# Side-chain chemistry at the interface between a minibinder and ThsB

A site made largely of loops poses a mixed chemical problem: a binder must cover aromatic and aliphatic side chains while finding partners for the backbone groups and charges that it takes out of water. The target here, an archaeal Thoeris protein ThsB TIR-like domain-containing protein, presents such a surface to a helical minibinder of 91 residues. All structures and outcomes described are computed, and none has been measured.

Target sequence: MCMRKIRLFISHAWDYNKQYYNLVRLLEERPYFDFYNHSVPKHDPLDARTVKELEERLRNQMGNCHVVLVIAGVYPTYRDWIKKEITMAKGYGKPIIGVRPRGQVRISQIVQDNADKIVGWTADSVVSAIREVLS

Starting binder sequence: SIAEEVERILKKLASPEAQKEVEKIVEKLKGNPEMLKEIRDILRKVENSPLGSEKAFNALGTALMILPRLGIMSPEVMENIRENYREMVAQ

Folding the sequences together gives this model.
Amino acid sequence: MCMRKIRLFISHAWDYNKQYYNLVRLLEERPYFDFYNHSVPKHDPLDARTVKELEERLRNQMGNCHVVLVIAGVYPTYRDWIKKEITMAKGYGKPIIGVRPRGQVRISQIVQDNADKIVGWTADSVVSAIREVLS
Amino acid sequence: SIAEEVERILKKLASPEAQKEVEKIVEKLKGNPEMLKEIRDILRKVENSPLGSEKAFNALGTALMILPRLGIMSPEVMENIRENYREMVAQ
């Protein structure tokens, strides 16, 4: 049985900047889960000359991913951009997993309406959800 | 110039320890003139909107989404600007 490297698009929003990096580390530390994170700016910068071209590069990057992860909360400043990312994912038919931050966090309507699964903030829950939506 | 305006606004948004990194970001943006102009327009919305308003937060969030994805702004500088802006709002 071969382990496959799963291509993830992990939404990186200003509203959850610290949680984004904590989520990435949580998954990197999980044994027997091998993945590639397309949304890490340092490792995969987008070559774009305009905002429109940046959106096209992001759309292409998402098209190459197997699963989209979004942090399942409200987005007071990333509101317009999270909608664009969700729309791109839906257009490609990519599974969307919402990951709830620890503590009491309200879930935005757009995540509730569009996520295929919403799970808690543990590596096991996230990896299980990823494997389930890809099965 | 467009670059000088972008630098001026970003330096206001960043704390003193990030000033040199802002200069590096602007220097890299000079090689991307159409994006430089778009970033200028976004940053004008931050400057021209009331401090802490929804418009200012949305415009700043847009800039902080774009610049790191171009590979020219580190997560540390992004967080510096985020925190410095929140402190400006609290004053």

Each round makes substitutions in the working design, the best binder so far, and compares the result with it.

## The central helix and the target's Arg49 to Val51 segment

Round 1 puts glutamine in place of Asn58, a residue of binder helix 4 that only grazes target Thr77 and Asp80. The variant ranks about the same and is not kept. Its longer amide reaches the backbone of Thr77, but this hydrogen bond perhaps does little more than replace one to water.

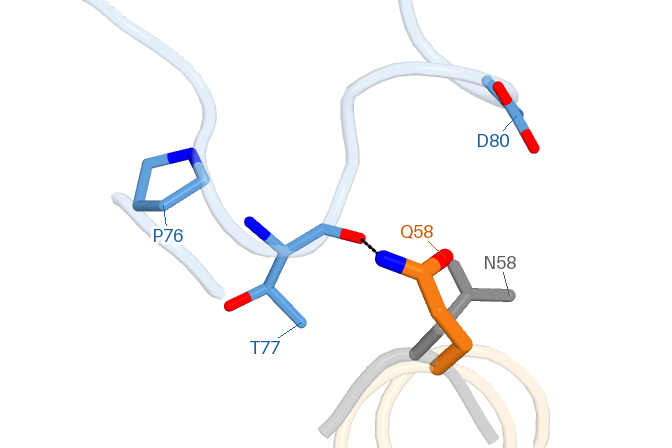
Glutamine (orange) in place of binder Asn58 (gray), with target Pro76, Thr77 and Asp80 in blue. Only one of the repeated predictions is pictured each time, with dashes for its possible hydrogen bonds; only those that persist from model to model count as bonds in the text.

Round 2 tries methionine in place of Glu34, which rests against target Thr50 from helix 3. The ranking is essentially unchanged, and glutamate stays. Methionine makes the same contact, suggesting that charge matters little here.

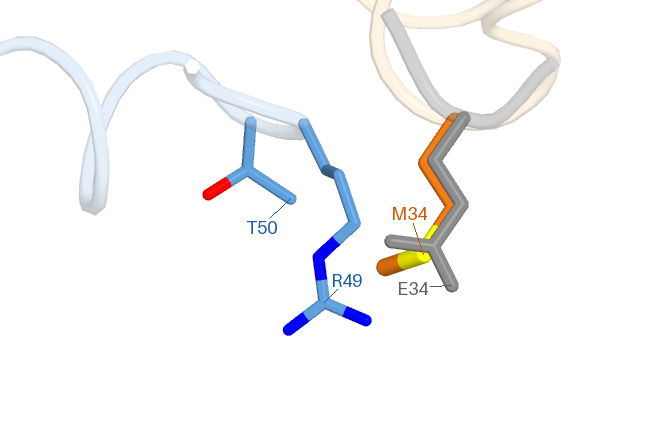
Methionine in place of binder Glu34, beside target Arg49 and Thr50.

Round 3 combines leucine in place of Met35 with valine in place of the lightly engaged Asn58. Met35 lies along target Arg49, Thr50 and Val51, its backbone hydrogen-bonded to that of Arg49. The pair ranks far worse and is discarded. No reliable binding arrangement emerges; branched leucine may fit where flexible methionine did only with difficulty, although valine, a poor helix former, could also be responsible.

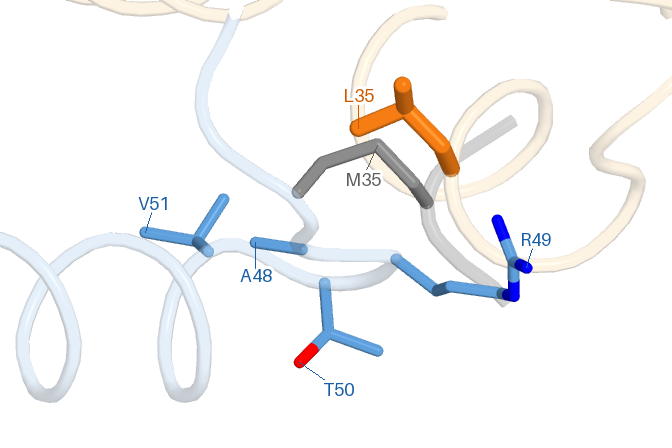
Leucine in place of binder Met35, with target Ala48 through Val51.

## The flanks at target Glu85 and Asn17

Round 4 introduces phenylalanine in place of Arg69 and valine in place of Glu79. From helix 4, Arg69 forms a salt bridge with target Glu85, touches Leu46 and hydrogen-bonds to the backbones of His12 and Leu46; from helix 5, Glu79 hydrogen-bonds to target Asn17. This variant ranks far worse and is dropped. It cannot be placed on the target with confidence, possibly because neither new side chain can hydrogen-bond.

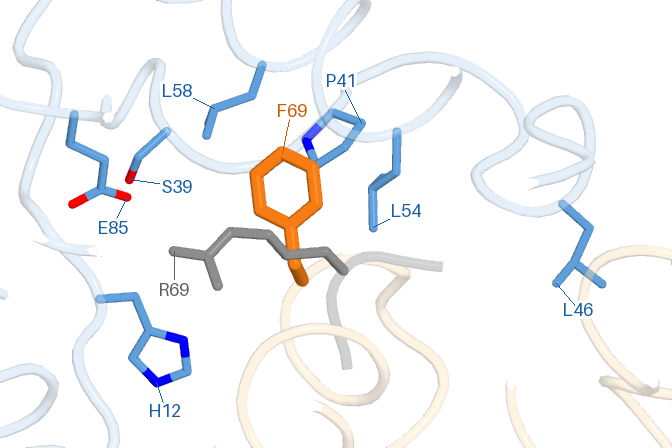
Phenylalanine in place of binder Arg69, among target His12, Leu46 and Glu85.

In round 5, threonine stands in place of Asn58, near target Thr77 and Asp80, and methionine in place of Arg82, which leans on target Trp14. The result ranks level with the working design, which is retained. Thr58 merely brushes Thr77, Met82 covers Trp14 and Asn17, and binder Glu54 loses its salt bridge to target Arg79. The gains and losses may cancel.

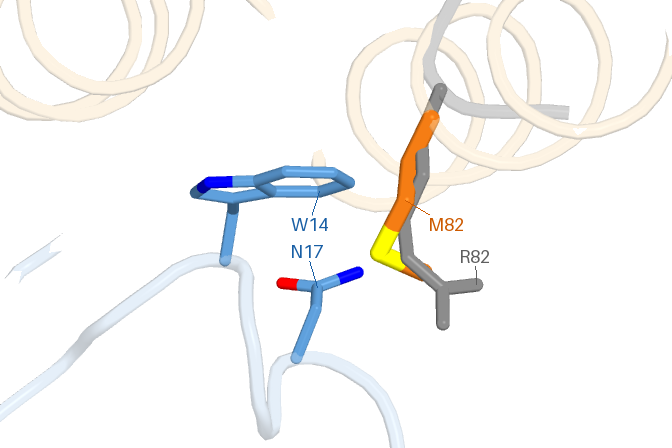
Methionine in place of binder Arg82, beside target Trp14 and Asn17.

Round 6 sets leucine in place of Pro68, which scarcely reaches target Pro41, and aspartate in place of Glu79, the partner of target Asn17. The variant ranks better and becomes the working design. Leu68 meets target His12, while Asp79 keeps the hydrogen bond and also nestles against Asn17.

The binder shifts as well: its Asn32 gains target Pro45 and Leu46, its Met65 exchanges target Leu54 and Trp81 for His12, and its Arg69 loses the backbone bond to Leu46. Removing a helical proline or shortening the acid could each help, and their effects cannot be separated.

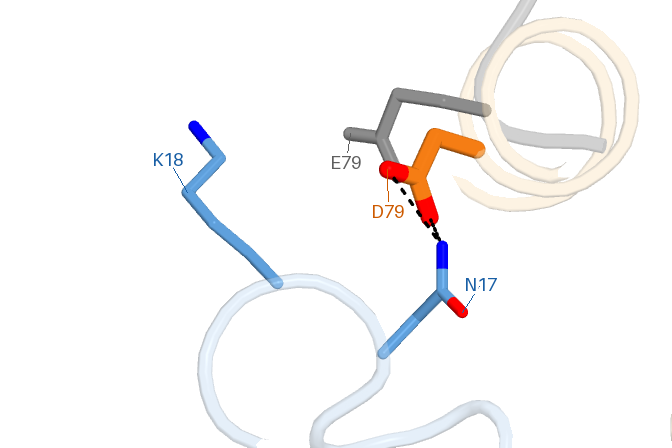
Aspartate in place of binder Glu79, with target Asn17 and Lys18.

## The target's Leu46 loop and neighbouring helices

Round 7 places tryptophan in place of Met35, on the target's Arg49 to Val51 segment, and valine in place of Arg82, which now both touches target Trp14 and bonds to its backbone. Ranking far worse, the pair is set aside. No dependable complex is predicted. The indole may be too bulky, and valine cannot reproduce arginine's reach or hydrogen bonding.

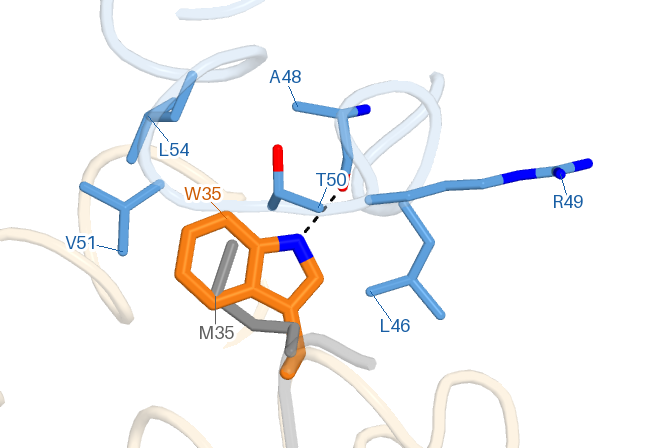
Tryptophan in place of binder Met35, near target Arg49, Thr50 and Val51.

Round 8 pairs isoleucine in place of Glu38 with tyrosine in place of Arg69. Glu38 lies against target Thr50 and Val51 and bonds to the Val51 backbone, while Arg69 now contacts target Trp81 and Glu85. The combination ranks far worse and is not adopted. Its position on the target is uncertain, so contacts cannot show which substitution is at fault.

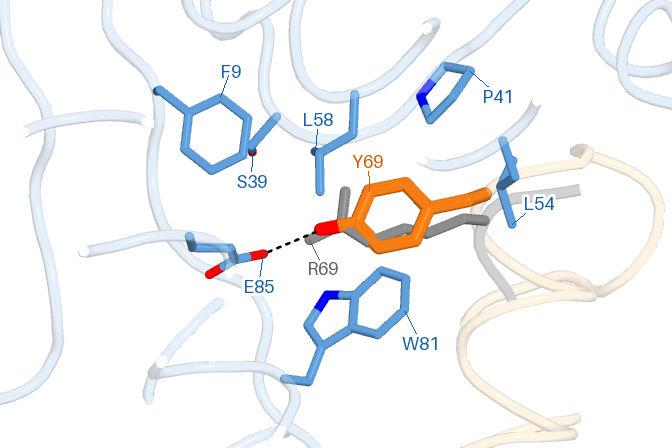
Tyrosine in place of binder Arg69, with target Leu54, Leu58, Trp81 and Glu85.

Round 9 makes a single substitution, phenylalanine in place of Met35, against target Arg49, Thr50 and Val51. It ranks far worse, so methionine remains. Phenylalanine preserves the local contacts, which therefore do not explain the decline. Elsewhere, binder Asn32 leaves target Leu46 and binder Leu70 loses a backbone bond to target Asp44, hinting that the rigid ring disturbs the fit along this loop.

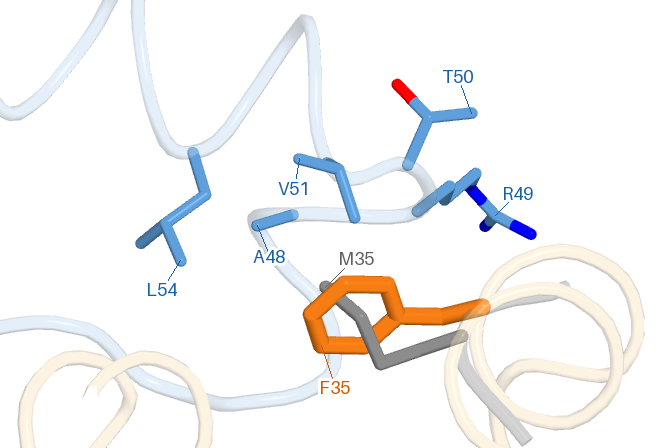
Phenylalanine in place of binder Met35, alongside target Arg49, Thr50 and Val51.

Round 10 brings aspartate in place of Asn32 and serine in place of Phe57. Asn32, in a binder loop, touches target Leu46 and bonds to the backbones of Pro45 and Ala48; Phe57, in helix 4, covers target Thr77. The variant ranks far worse and is abandoned, with no trustworthy model of the complex. Aspartate cannot donate hydrogen bonds as an amide does, and serine offers little surface, so either might contribute.

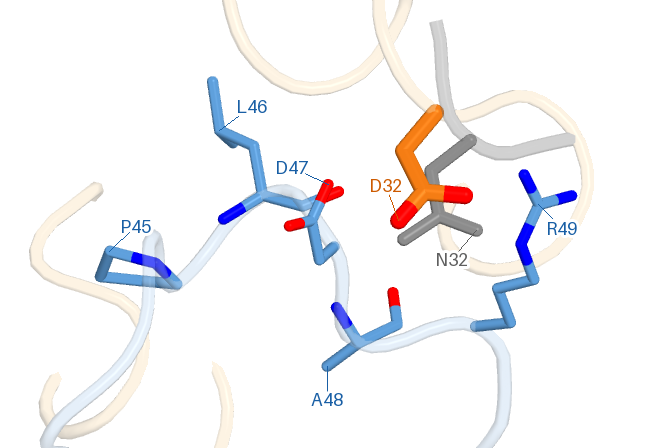
Aspartate in place of binder Asn32, beside target Pro45 through Arg49.

Round 11 tests tyrosine in place of Arg69 alone, removing the side chain that touches target Trp81 and pairs with Glu85. This design ranks better and is carried forward. Tyr69 settles among target Val40, Leu46, Leu54, Leu58 and Trp81, hydrogen-bonds to Glu85 and restores the backbone bond to Leu46.

A ring with a polar tip seems to suit this greasy pocket and its acid, even though binder Asn32 loses target Pro45 and Leu46, and binder Leu64 loses target Trp14. The result also points to Ile38 as the likely liability in round 8.

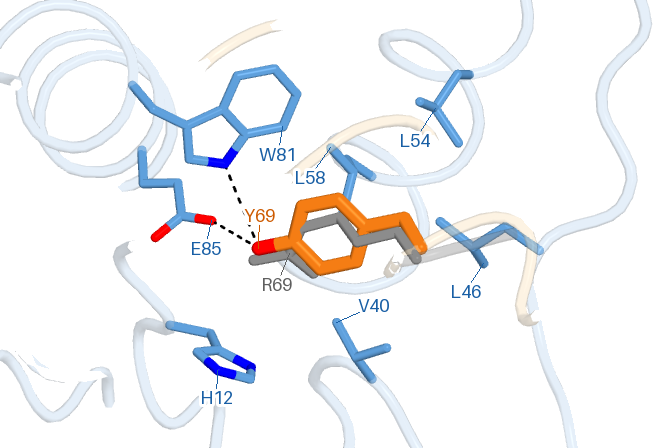
Tyrosine in place of binder Arg69, among target Val40, Leu46, Leu54, Leu58, Trp81 and Glu85.

## The surfaces around target Thr77 and Val51

Round 12 uses lysine in place of Phe57, now resting on target Trp14 and Thr77, and glutamate in place of Asp79, which holds target Asn17. Together they rank far worse, and neither is kept. Lys57 touches only Thr77, Glu79 retains the hydrogen bond without the close packing, and binder Arg86 loses a salt bridge to target Asp15. A looser fit along target Trp14 to Asn17 is a plausible cause.

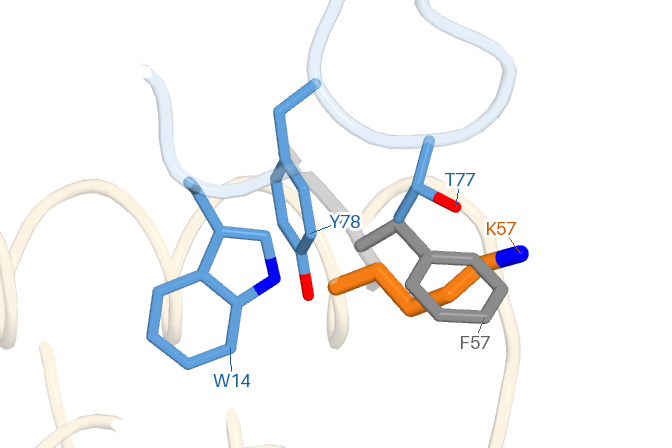
Lysine in place of binder Phe57, with target Trp14, Thr77 and Tyr78.

Round 13 puts tyrosine in place of both Met35 and Glu38, which together cover target Arg49 to Val51 and bond to its backbone. The design ranks far worse and is rejected. No convincing complex forms in the prediction; the rings may crowd this segment, and the glutamate's hydrogen bond may be missed.

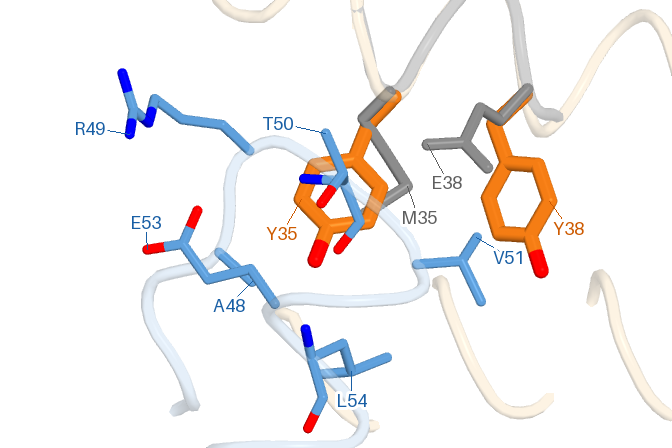
Tyrosines in place of binder Met35 and Glu38, laid onto the earlier design's pose near target Arg49, Thr50 and Val51.

Round 14 joins glutamine in place of Asn58, now against target Asp80, with leucine in place of Arg86, the helix 5 partner of target Asp15. The pair ranks better, and both enter the working design. Gln58 hydrogen-bonds to the backbones of target Pro76, Arg79 and Asp80 and lies against the latter two. Leu86 has no lasting target contact, while binder Pro75 gains target Asn17. The glutamine network is an appealing explanation, but glutamine alone made no clear difference in round 1, so the intervening changes or Leu86 may matter.

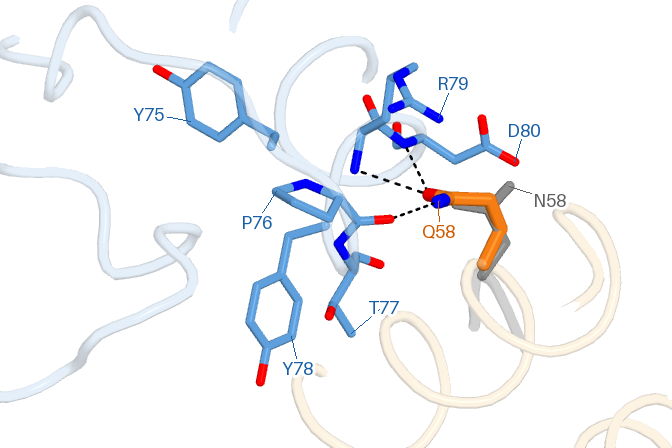
Glutamine in place of binder Asn58, beside target Tyr75 through Asp80.

Round 15 alters helix 4 with methionine in place of Leu64, which skims target Tyr78, and lysine in place of Ile66, which sits on target Val51, Leu54 and Trp81. The outcome ranks far worse, leaving the working design as it was. Met64 finds no steady partner, and Lys66 gains a salt bridge to target Glu55 but loses Trp81. Binder Gln58 also gives up its bonds to target Pro76 and Arg79. Bringing a charge onto a hydrophobic patch may cost more than the salt bridge returns.

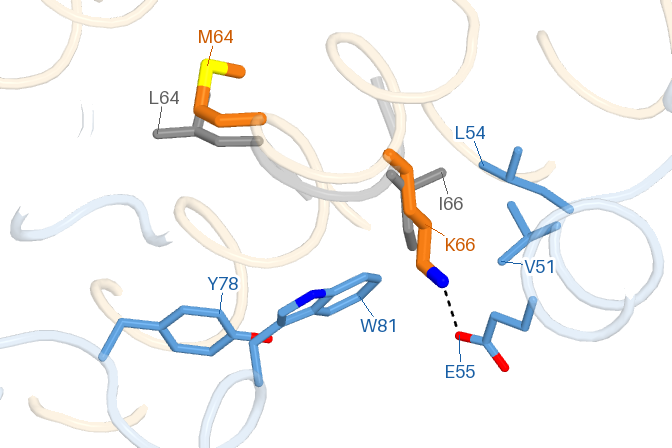
Lysine in place of binder Ile66 and methionine in place of Leu64, with target Val51, Leu54, Glu55, Tyr78 and Trp81.

Round 16 has alanine in place of Phe57, on target Thr77, and valine in place of Ile66, on that same hydrophobic patch. The ranking hardly moves, and the variant is not taken up. Val66 keeps isoleucine's partners, Ala57 only grazes target Pro76 and Thr77, and the backbone of binder Pro75 gains a bond to target Asn17. The ring at position 57 appears dispensable in this setting.

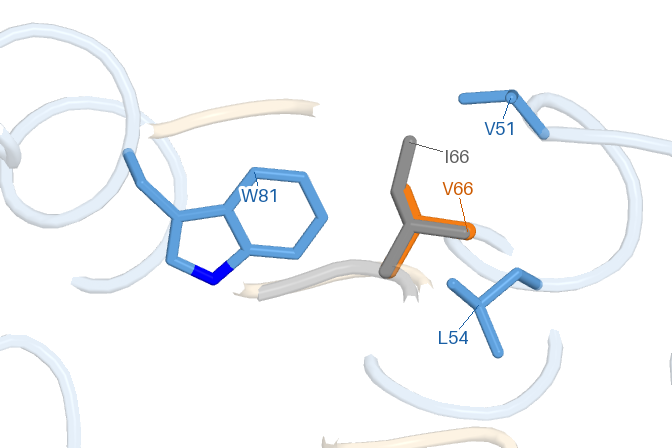
Valine in place of binder Ile66, with target Val51, Leu54 and Trp81.

## The target's loops at Ala48 and Asp15

Round 17 examines serine in place of Asn32, which hydrogen-bonds to the backbone of target Ala48. Serine ranks worse, so asparagine stays. Probably too short to make that bond, it has only faint contact with target Leu46, Ala48 and Arg49. Binder Gln58 again loses target Pro76 and Arg79, so the effect may not be purely local.

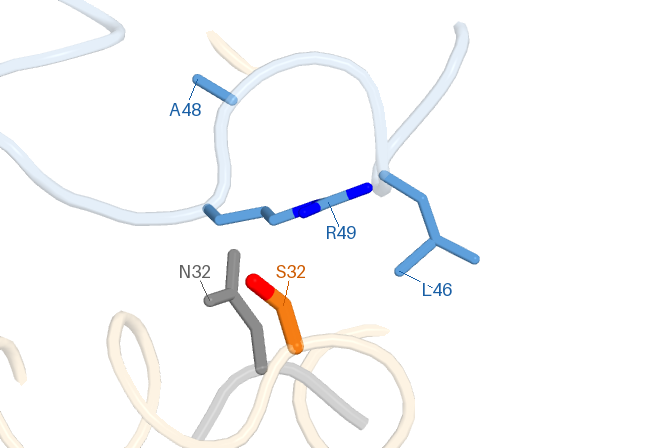
Serine in place of binder Asn32, near target Leu46, Ala48 and Arg49.

Round 18 couples leucine in place of Phe57, on target Thr77, with lysine in place of Arg82, which now bonds to the backbone of target Asp15 and lies against Asp15, Thr77 and Tyr78. This variant ranks worse and is not retained. Leu57 keeps Thr77, whereas Lys82 turns to target Trp14; binder Met65 loses target Trp81, and binder Gln58 loses its bond to target Pro76. Lysine may span the two loops less well than arginine's broad guanidinium group, though its effect is not isolated.

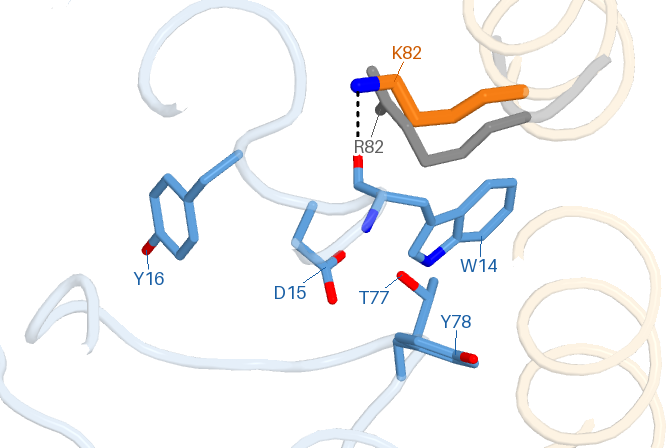
Lysine in place of binder Arg82, with target Trp14, Asp15, Thr77 and Tyr78.

## The interface as a whole

The best design is that of round 14, which carries Gln58, Leu68, Tyr69, Asp79 and Leu86. It ranks far better than the starting binder, and its interface is predicted with confidence.

Final binder sequence: SIAEEVERILKKLASPEAQKEVEKIVEKLKGNPEMLKEIRDILRKVENSPLGSEKAFQALGTALMILLYLGIMSPEVMDNIRENYLEMVAQ

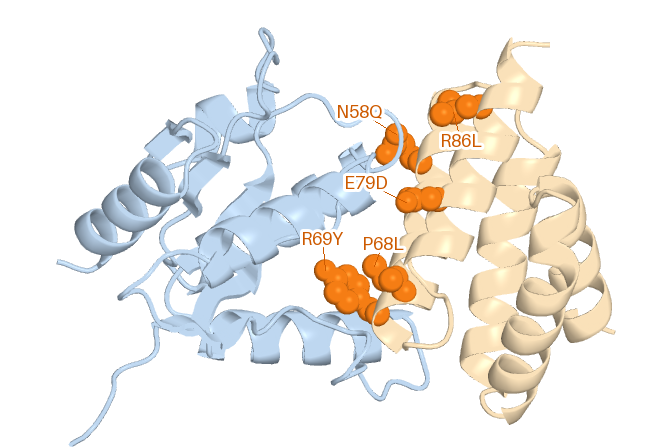
The whole final complex, with the target pale blue, the binder pale orange and the side chains that differ from the start as orange spheres.

The predictions favor a hydrophobic centre on binder helix 4. The clearest evidence is for tyrosine at position 69, whose ring meets target Leu46, Leu54, Leu58 and Trp81 while its hydroxyl can serve Glu85. Beside it, binder Met65 and an aliphatic residue at 66 cover target Trp81. Leucine at 68, glutamine at 58 and aspartate at 79 are favored opposite target His12, the Pro76 to Asp80 backbone and Asn17 respectively, although each was gained as part of a pair.

Around this centre, the predictions favor residues that engage the target's backbone: asparagine at binder position 32, flexible methionine at 35 and, less certainly, glutamate at 38 and arginine at 82. Position 34 tolerates methionine, and 57 tolerates alanine alongside Val66. They argue against a ring at 35 or a shortened side chain at 32 and, from paired substitutions only, against lysine at 57 or 66 and removal of the acid at 38.